User: Which surface of the target does this minibinder cover? The target is an ATP-cone domain-containing protein from the Microgenomates group.

Target: MNLQVIKRDGSIEEYSEFKIIRVMIAAGLKPDKAQSLTHLITKLLKSNSPLRVSSLEIRDKVIQELKKIDKDVVNLYSWYEKTKE

Starting binder: SEEEKEKEKVEEATDSLLALLVHDPEIKKHPLKGKAEKFVKDIMRAVRKMLGKSKKEKKKILREAIEEIYEGTGNKKAMNRAMEIADKFIDEQ

Predicted structure:
Amino acid sequence: MNLQVIKRDGSIEEYSEFKIIRVMIAAGLKPDKAQSLTHLITKLLKSNSPLRVSSLEIRDKVIQELKKIDKDVVNLYSWYEKTKE
Amino acid sequence: SEEEKEKEKVEEATDSLLALLVHDPEIKKHPLKGKAEKFVKDIMRAVRKMLGKSKKEKKKILREAIEEIYEGTGNKKAMNRAMEIADKFIDEQ
Repeated sequence: MNLQVIKRDGSIEEYSEFKIIRVMIAAGLKPDKAQSLTHLITKLLKSNSPLRVSSLEIRDKVIQELKKIDKDVVNLYSWYEKTKE
Repeated sequence: SEEEKEKEKVEEATDSLLALLVHDPEIKKHPLKGKAEKFVKDIMRAVRKMLGKSKKEKKKILREAIEEIYEGTGNKKAMNRAMEIADKFIDEQ
């Protein structure tokens, strides 16, 4: 409701933590960790830009945080995001 | 739109199946290091192909994709486990 996502093609959709958590779990992150990390990422994104964020900004922030945790998860997440283009 | 609903359905099913495969202990013993791109791409393609098919056809599509993913790896136990997971995934749809 609050944060809008500007996708690569210029279309706009509502920000969804559920979608981010789902992809993190698919990349191999444990559900509890995916939830807590996504909450942190949401806070960081909103503090920087409370109304809008690009999908690329979200991806980059997720990758930054995943690098601190597990390189194998980063690799799968990065590639998975690539296949969605 | 109908196109966007179909895309979301494919992504949700792909995410669910990948989560089951990636977290499985037997599959984790034999990681597809260096082949992550092929793994995700082939699974997503298979999920897209199975839209509108019978359960029997969906299982065949997923089994063929899994066979291709593990082709030449020698990881027969992991391949068989992935096929079991895929069959169960379809049965529970």

Advisor: It covers two helical stretches and an adjoining loop. The binder's first helix lies across target Arg22, Ile25, Gly28, Tyr80 and Lys84, while its third meets Leu76, Trp79 and Tyr80. All structures and effects on binding here are computed predictions, not measurements.

User: Tell me what the binder mutation His23→Phe does to affinity.

Advisor: Lowers it, by prediction. His23 hydrogen-bonds to the backbone of target Ile25 and rests against Gly28. With phenylalanine, the binder has no reliable placement, plausibly because that ring cannot supply the hydrogen bond.

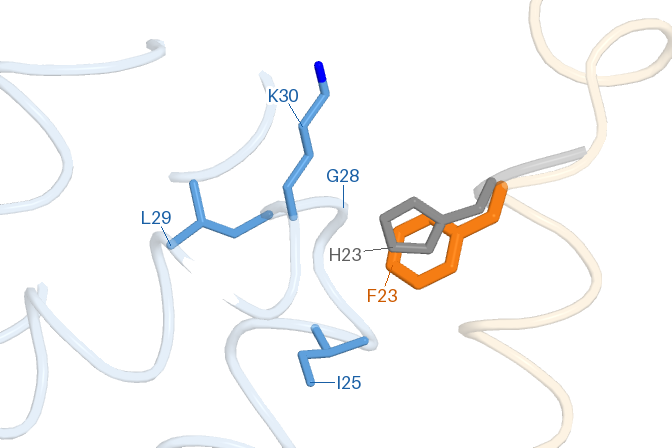
His23→Phe overlaid on the earlier complex, with the old side chain gray, the new one orange, and target Ile25, Gly28, Leu29 and Lys30 blue. Only one of the repeated predictions is pictured each time, with dashes for its possible hydrogen bonds; only those that persist from model to model count as bonds in the text.

User: Would Leu18→Met be expected to raise or lower binding?

Advisor: Raise it greatly, most likely, and this becomes the current lead. Leucine lies against target Tyr80, whereas methionine reaches Ala26. Its longer, flexible chain may fit that nonpolar patch better, even though binder Met44 loses contact with Tyr80.

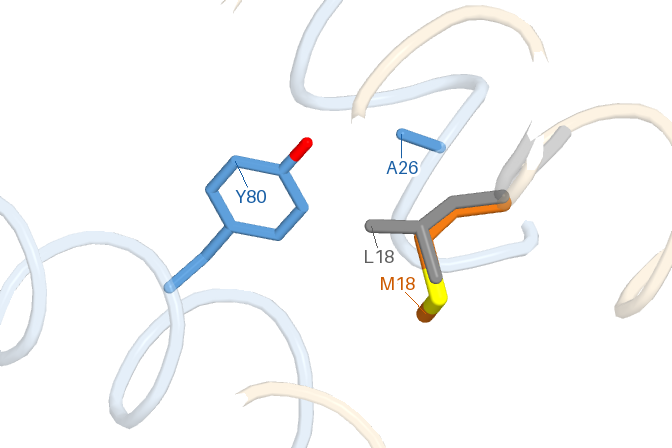
Leu18→Met beside target Ala26 and Tyr80.

User: Is the Ala19→Arg variant a stronger or weaker binder than the current lead?

Advisor: A much weaker one, as modelled. Alanine sits against target Ile25, and arginine leaves the docking uncertain. A long, charged chain probably has no room there.

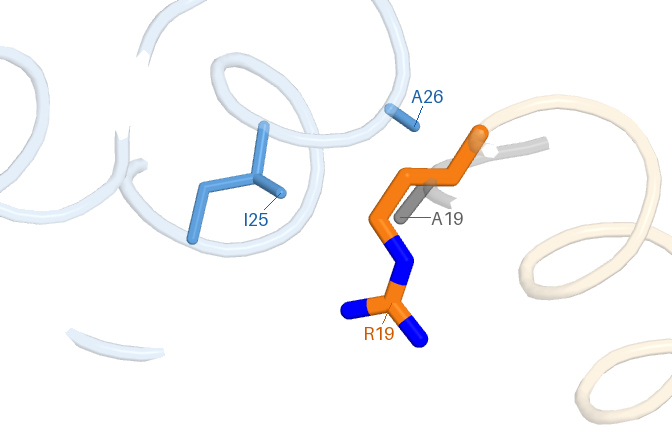
Ala19→Arg beside target Ile25 and Ala26.

User: How does Glu12→Asp fare?

Advisor: Worse, by prediction. Glutamate lies along target Arg22, while aspartate forms a salt bridge with it. The longer chain's packing may be worth more than that charge pairing.

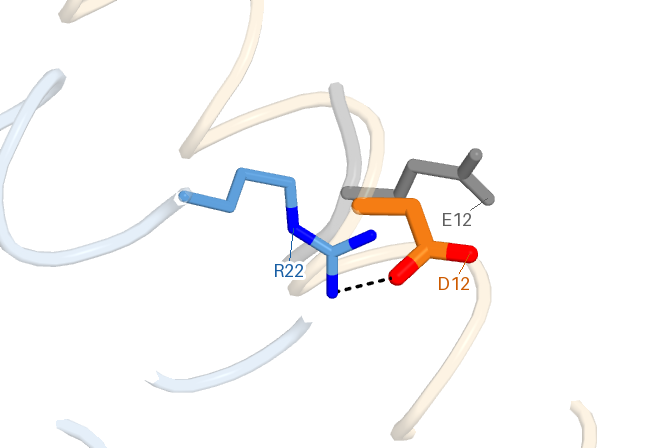
Glu12→Asp beside target Arg22.

User: What does Phe39→Met do to affinity?

Advisor: Leaves it about unchanged in the predictions, so Phe39 stays. The ring only grazes target Leu76, and methionine makes no lasting contact, suggesting little is at stake. Binder Glu8 gains a salt bridge to target Arg22 without evident benefit.

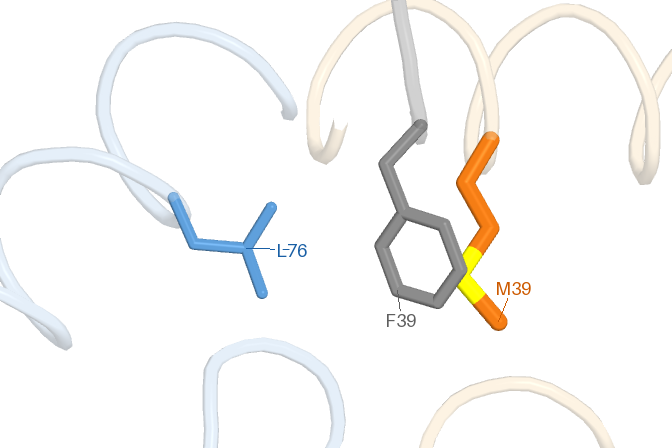
Phe39→Met near target Leu76.

User: Would Ala19→Trp raise or lower binding?

Advisor: It is expected to lower it sharply. Alanine's contact with target Ile25 gives way to a complex with no dependable arrangement. Tryptophan is uncharged, so bulk looks like the problem it shares with arginine.

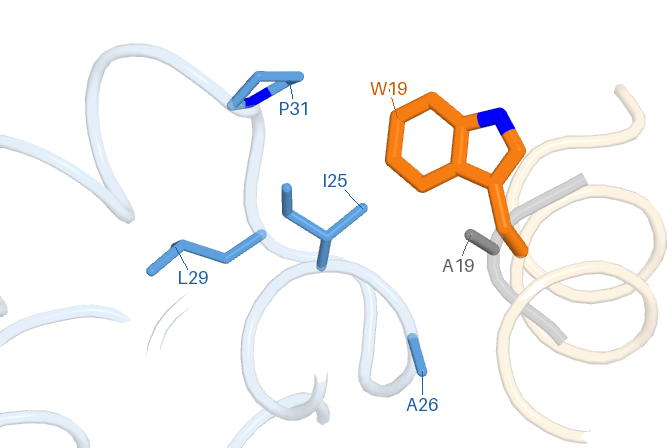
Ala19→Trp with target Ile25, Ala26, Leu29 and Pro31.

User: Does Glu11→Leu make a stronger binder or a weaker one?

Advisor: A weaker one, as computed. Both side chains touch target Lys84, but leucine cannot complement its charge. Binder Asp15 also loses its packing and hydrogen bonds with target Tyr80. Those losses seem to outweigh new contacts from binder Glu8 to target Arg22 and binder Lys41 to target Trp79.

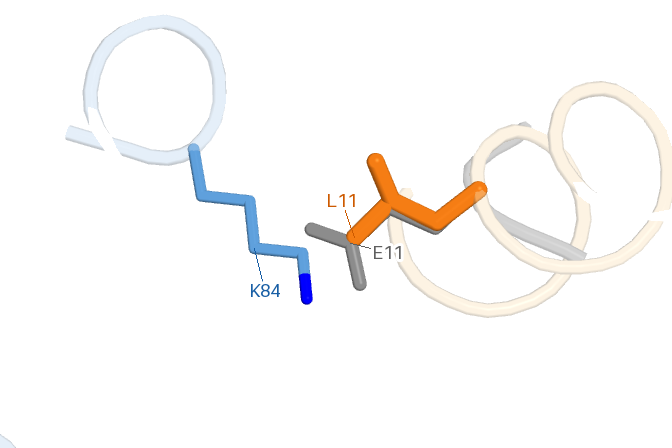
Glu11→Leu beside target Lys84.

User: How does His23→Arg fare against the current lead?

Advisor: Far worse, by prediction. Here histidine nestles against target Gly28 and Leu29 and hydrogen-bonds to the backbones of Ile25 and Leu29. Arginine yields no convincing docking. Since it too can donate hydrogen bonds, histidine's compact shape probably matters as well as its polarity.

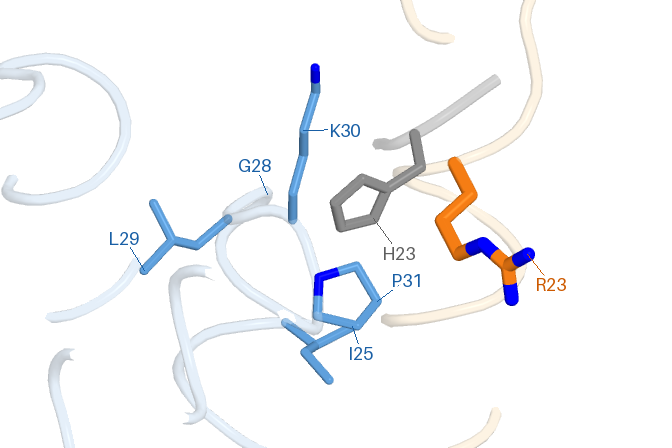
His23→Arg with target Ile25 and Gly28 through Pro31.

User: Tell me what Glu8→Asp does to affinity.

Advisor: Predicted affinity stays about level, and Glu8 is kept. Glutamate forms a salt bridge with target Lys19, which the shorter aspartate scarcely reaches. That pairing apparently contributes little.

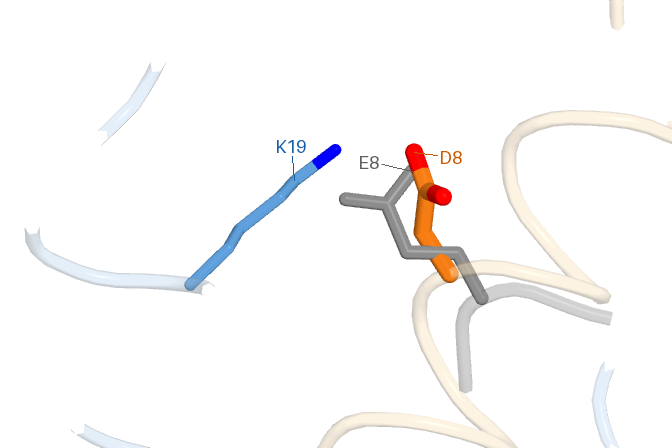
Glu8→Asp near target Lys19.

User: Would Glu37→Phe be expected to raise or lower binding?

Advisor: Neither; modelled binding is much the same, so Glu37 remains. Both residues lie against target Trp79, and offering it an aromatic partner brings no apparent gain.

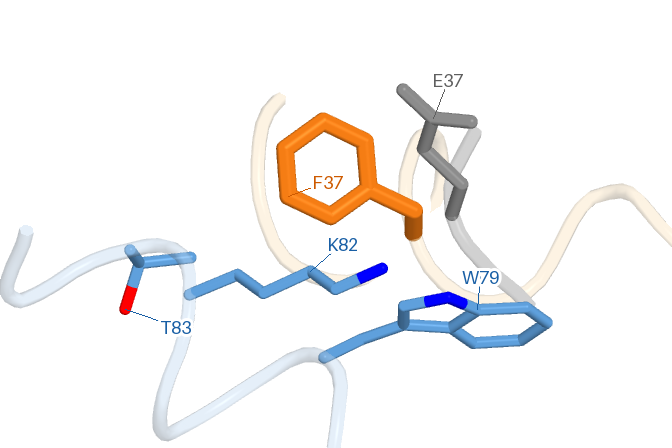
Glu37→Phe with target Trp79, Lys82 and Thr83.

User: Which describes Ala19→Lys, stronger or weaker?

Advisor: Much weaker, as predicted. Where alanine fits against target Ile25, lysine leaves the binder without a trustworthy position. Even a flexible chain seems too large.

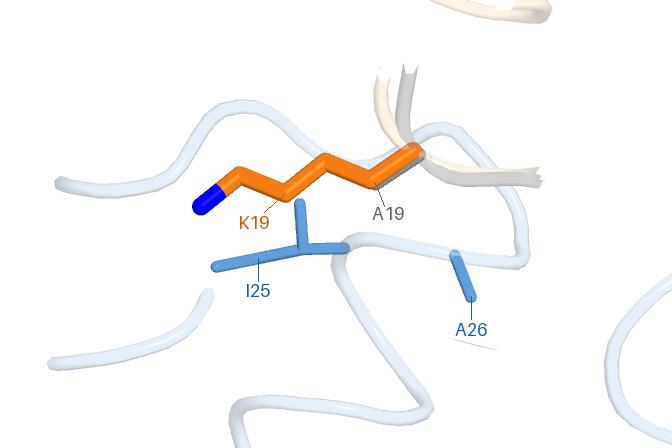
Ala19→Lys overlaid on the earlier complex, beside target Ile25 and Ala26.

User: How does Asp15→Leu fare?

Advisor: Worse, in the predictions. Aspartate forms a salt bridge with target Arg22 and hydrogen-bonds to Tyr80. Leucine can do neither, and the binder shifts, setting it against target Ala26, Ala27, Leu76 and Tyr80. New contacts form elsewhere, but binder Met18 leaves target Ala26 and binder His23 loses its bond to target Ile25. The added nonpolar contact apparently cannot compensate.

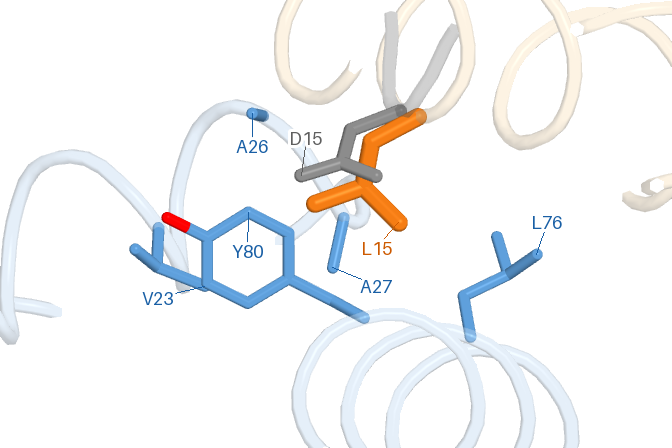
Asp15→Leu with the old binder overlaid on the new arrangement, near target Val23, Ala26, Ala27, Leu76 and Tyr80.

User: What does Glu11→Trp do to affinity?

Advisor: Lowers it, as computed. Tryptophan touches target Lys84 just as glutamate does, so the contacts don't explain the drop. As with leucine here, losing the negative charge is a possible cause.

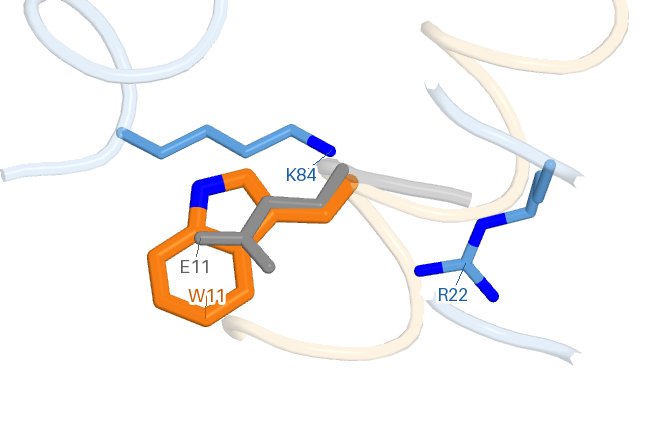
Glu11→Trp with target Arg22 and Lys84.

User: Would Glu11→Asp raise or lower binding?

Advisor: It is predicted to raise it, and Asp11 joins Met18 in the current lead. Aspartate keeps both the charge and the contact with target Lys84, while binder Glu8 gains a salt bridge to target Arg22. That bridge also appears in steps that bring no improvement, so it is an incomplete explanation.

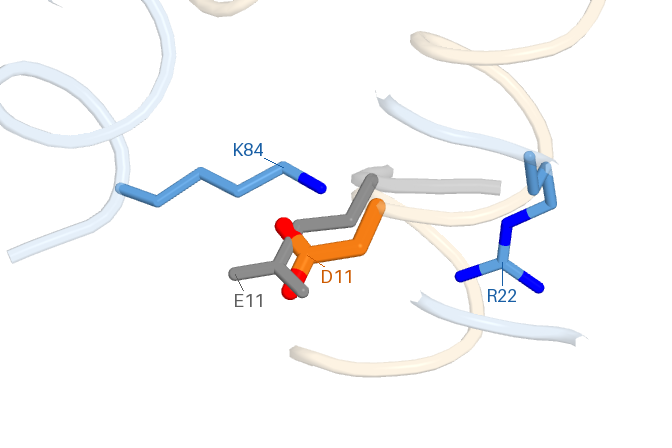
Glu11→Asp with target Arg22 and Lys84.

User: Is the Glu37→Leu variant stronger or weaker?

Advisor: Far weaker, as modelled. Leucine retains the contact with target Trp79, but binder Thr14 and Asp15 lose backbone hydrogen bonds to target Tyr80, and binder Glu8 loses its bridge to target Lys19. Because phenylalanine is tolerated here, these indirect changes seem a likelier cause than the missing charge.

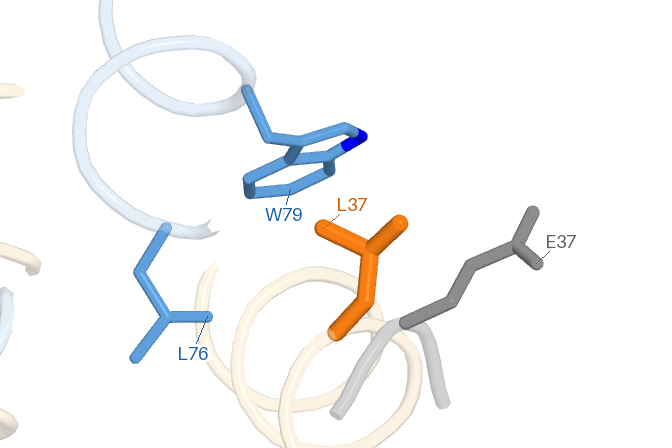
Glu37→Leu with the old binder overlaid on the new arrangement, near target Leu76 and Trp79.

User: How does Asp15→Glu fare?

Advisor: Far better, by prediction, and it enters the current lead. Glutamate preserves the salt bridge to target Arg22 and a hydrogen bond to Tyr80, while also reaching Val23 and Ala26. The bridge to target Lys84 goes, as do backbone hydrogen bonds from binder positions 14 and 15 to Tyr80. The extra methylene probably adds packing while keeping the most useful polar contacts.

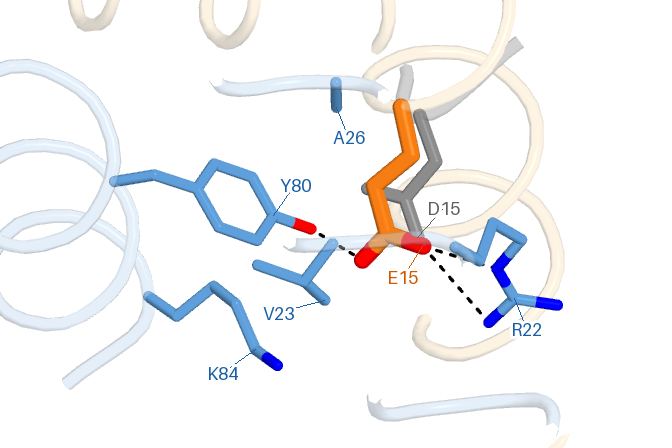
Asp15→Glu with target Arg22, Val23, Ala26, Tyr80 and Lys84.

User: Tell me what Ala19→Glu does to affinity.

Advisor: Lowers it steeply, as computed. Alanine rests on target Ile25, but glutamate gives no credible placement. With acidic, basic and aromatic replacements all faring badly, size is the likely constraint.

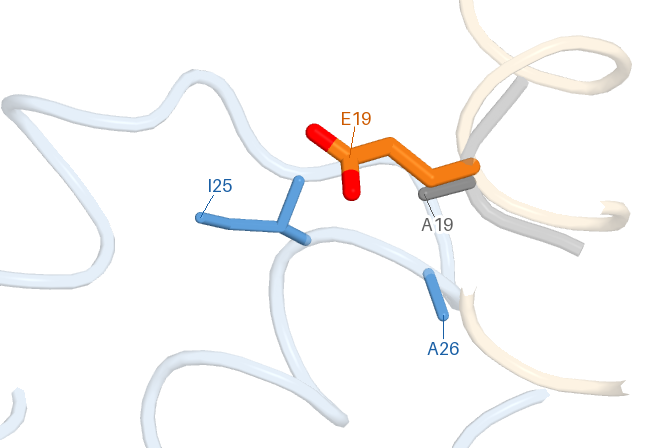
Ala19→Glu beside target Ile25 and Ala26.

User: Would Asp11→Glu now raise or lower binding?

Advisor: Neither; expected binding is about equal, so Asp11 stays. Both touch target Lys84, though binder Glu8 loses its bridge to target Arg22 and approaches the like-charged target Glu13. Aspartate's earlier advantage may depend on which residue occupies binder position 15.

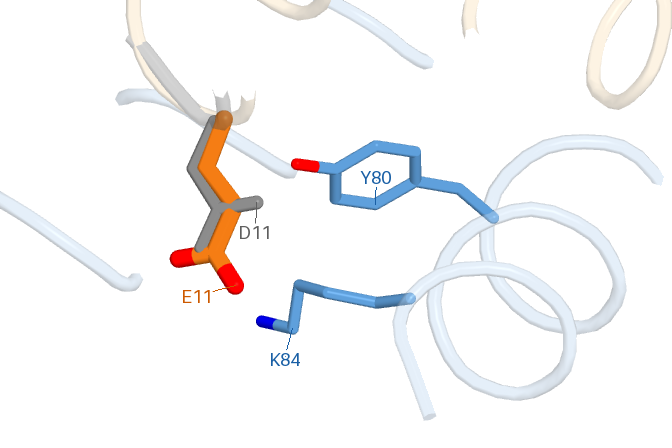
Asp11→Glu with target Tyr80 and Lys84.

User: Which design comes out best overall?

Advisor: The one carrying Leu18→Met, Glu11→Asp and Asp15→Glu. It has a confidently modelled interface and is predicted to bind far better than the start.

Final binder: SEEEKEKEKVDEATESLMALLVHDPEIKKHPLKGKAEKFVKDIMRAVRKMLGKSKKEKKKILREAIEEIYEGTGNKKAMNRAMEIADKFIDEQ

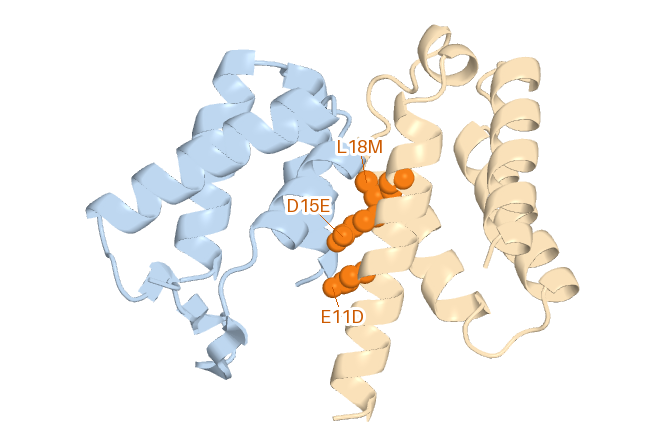
The whole final complex, with the target pale blue, the binder pale orange, and binder Asp11, Glu15 and Met18 as orange spheres.

User: What does this target want from a binder?

Advisor: The predictions favor a first helix that combines acidic residues with closely fitted packing. The largest gains come from binder Glu15, spanning target Arg22, Val23, Ala26 and Tyr80, and binder Met18, which lies against Ala26 and Tyr80 in the final complex. They also favor a small alanine at binder position 19 against target Ile25, histidine at 23 to bond with the target's backbone, glutamate at 12 beside target Arg22, and either acidic residue at 11 beside target Lys84.

On the third helix, binder Glu37, Val40 and Met44 cover the patch around target Trp79 and Tyr80, though the last two are untested. The predictions argue against enlarging binder position 19, replacing His23 with phenylalanine or arginine, trading the acids at 11 or 15 for hydrophobic residues, and placing leucine at 37.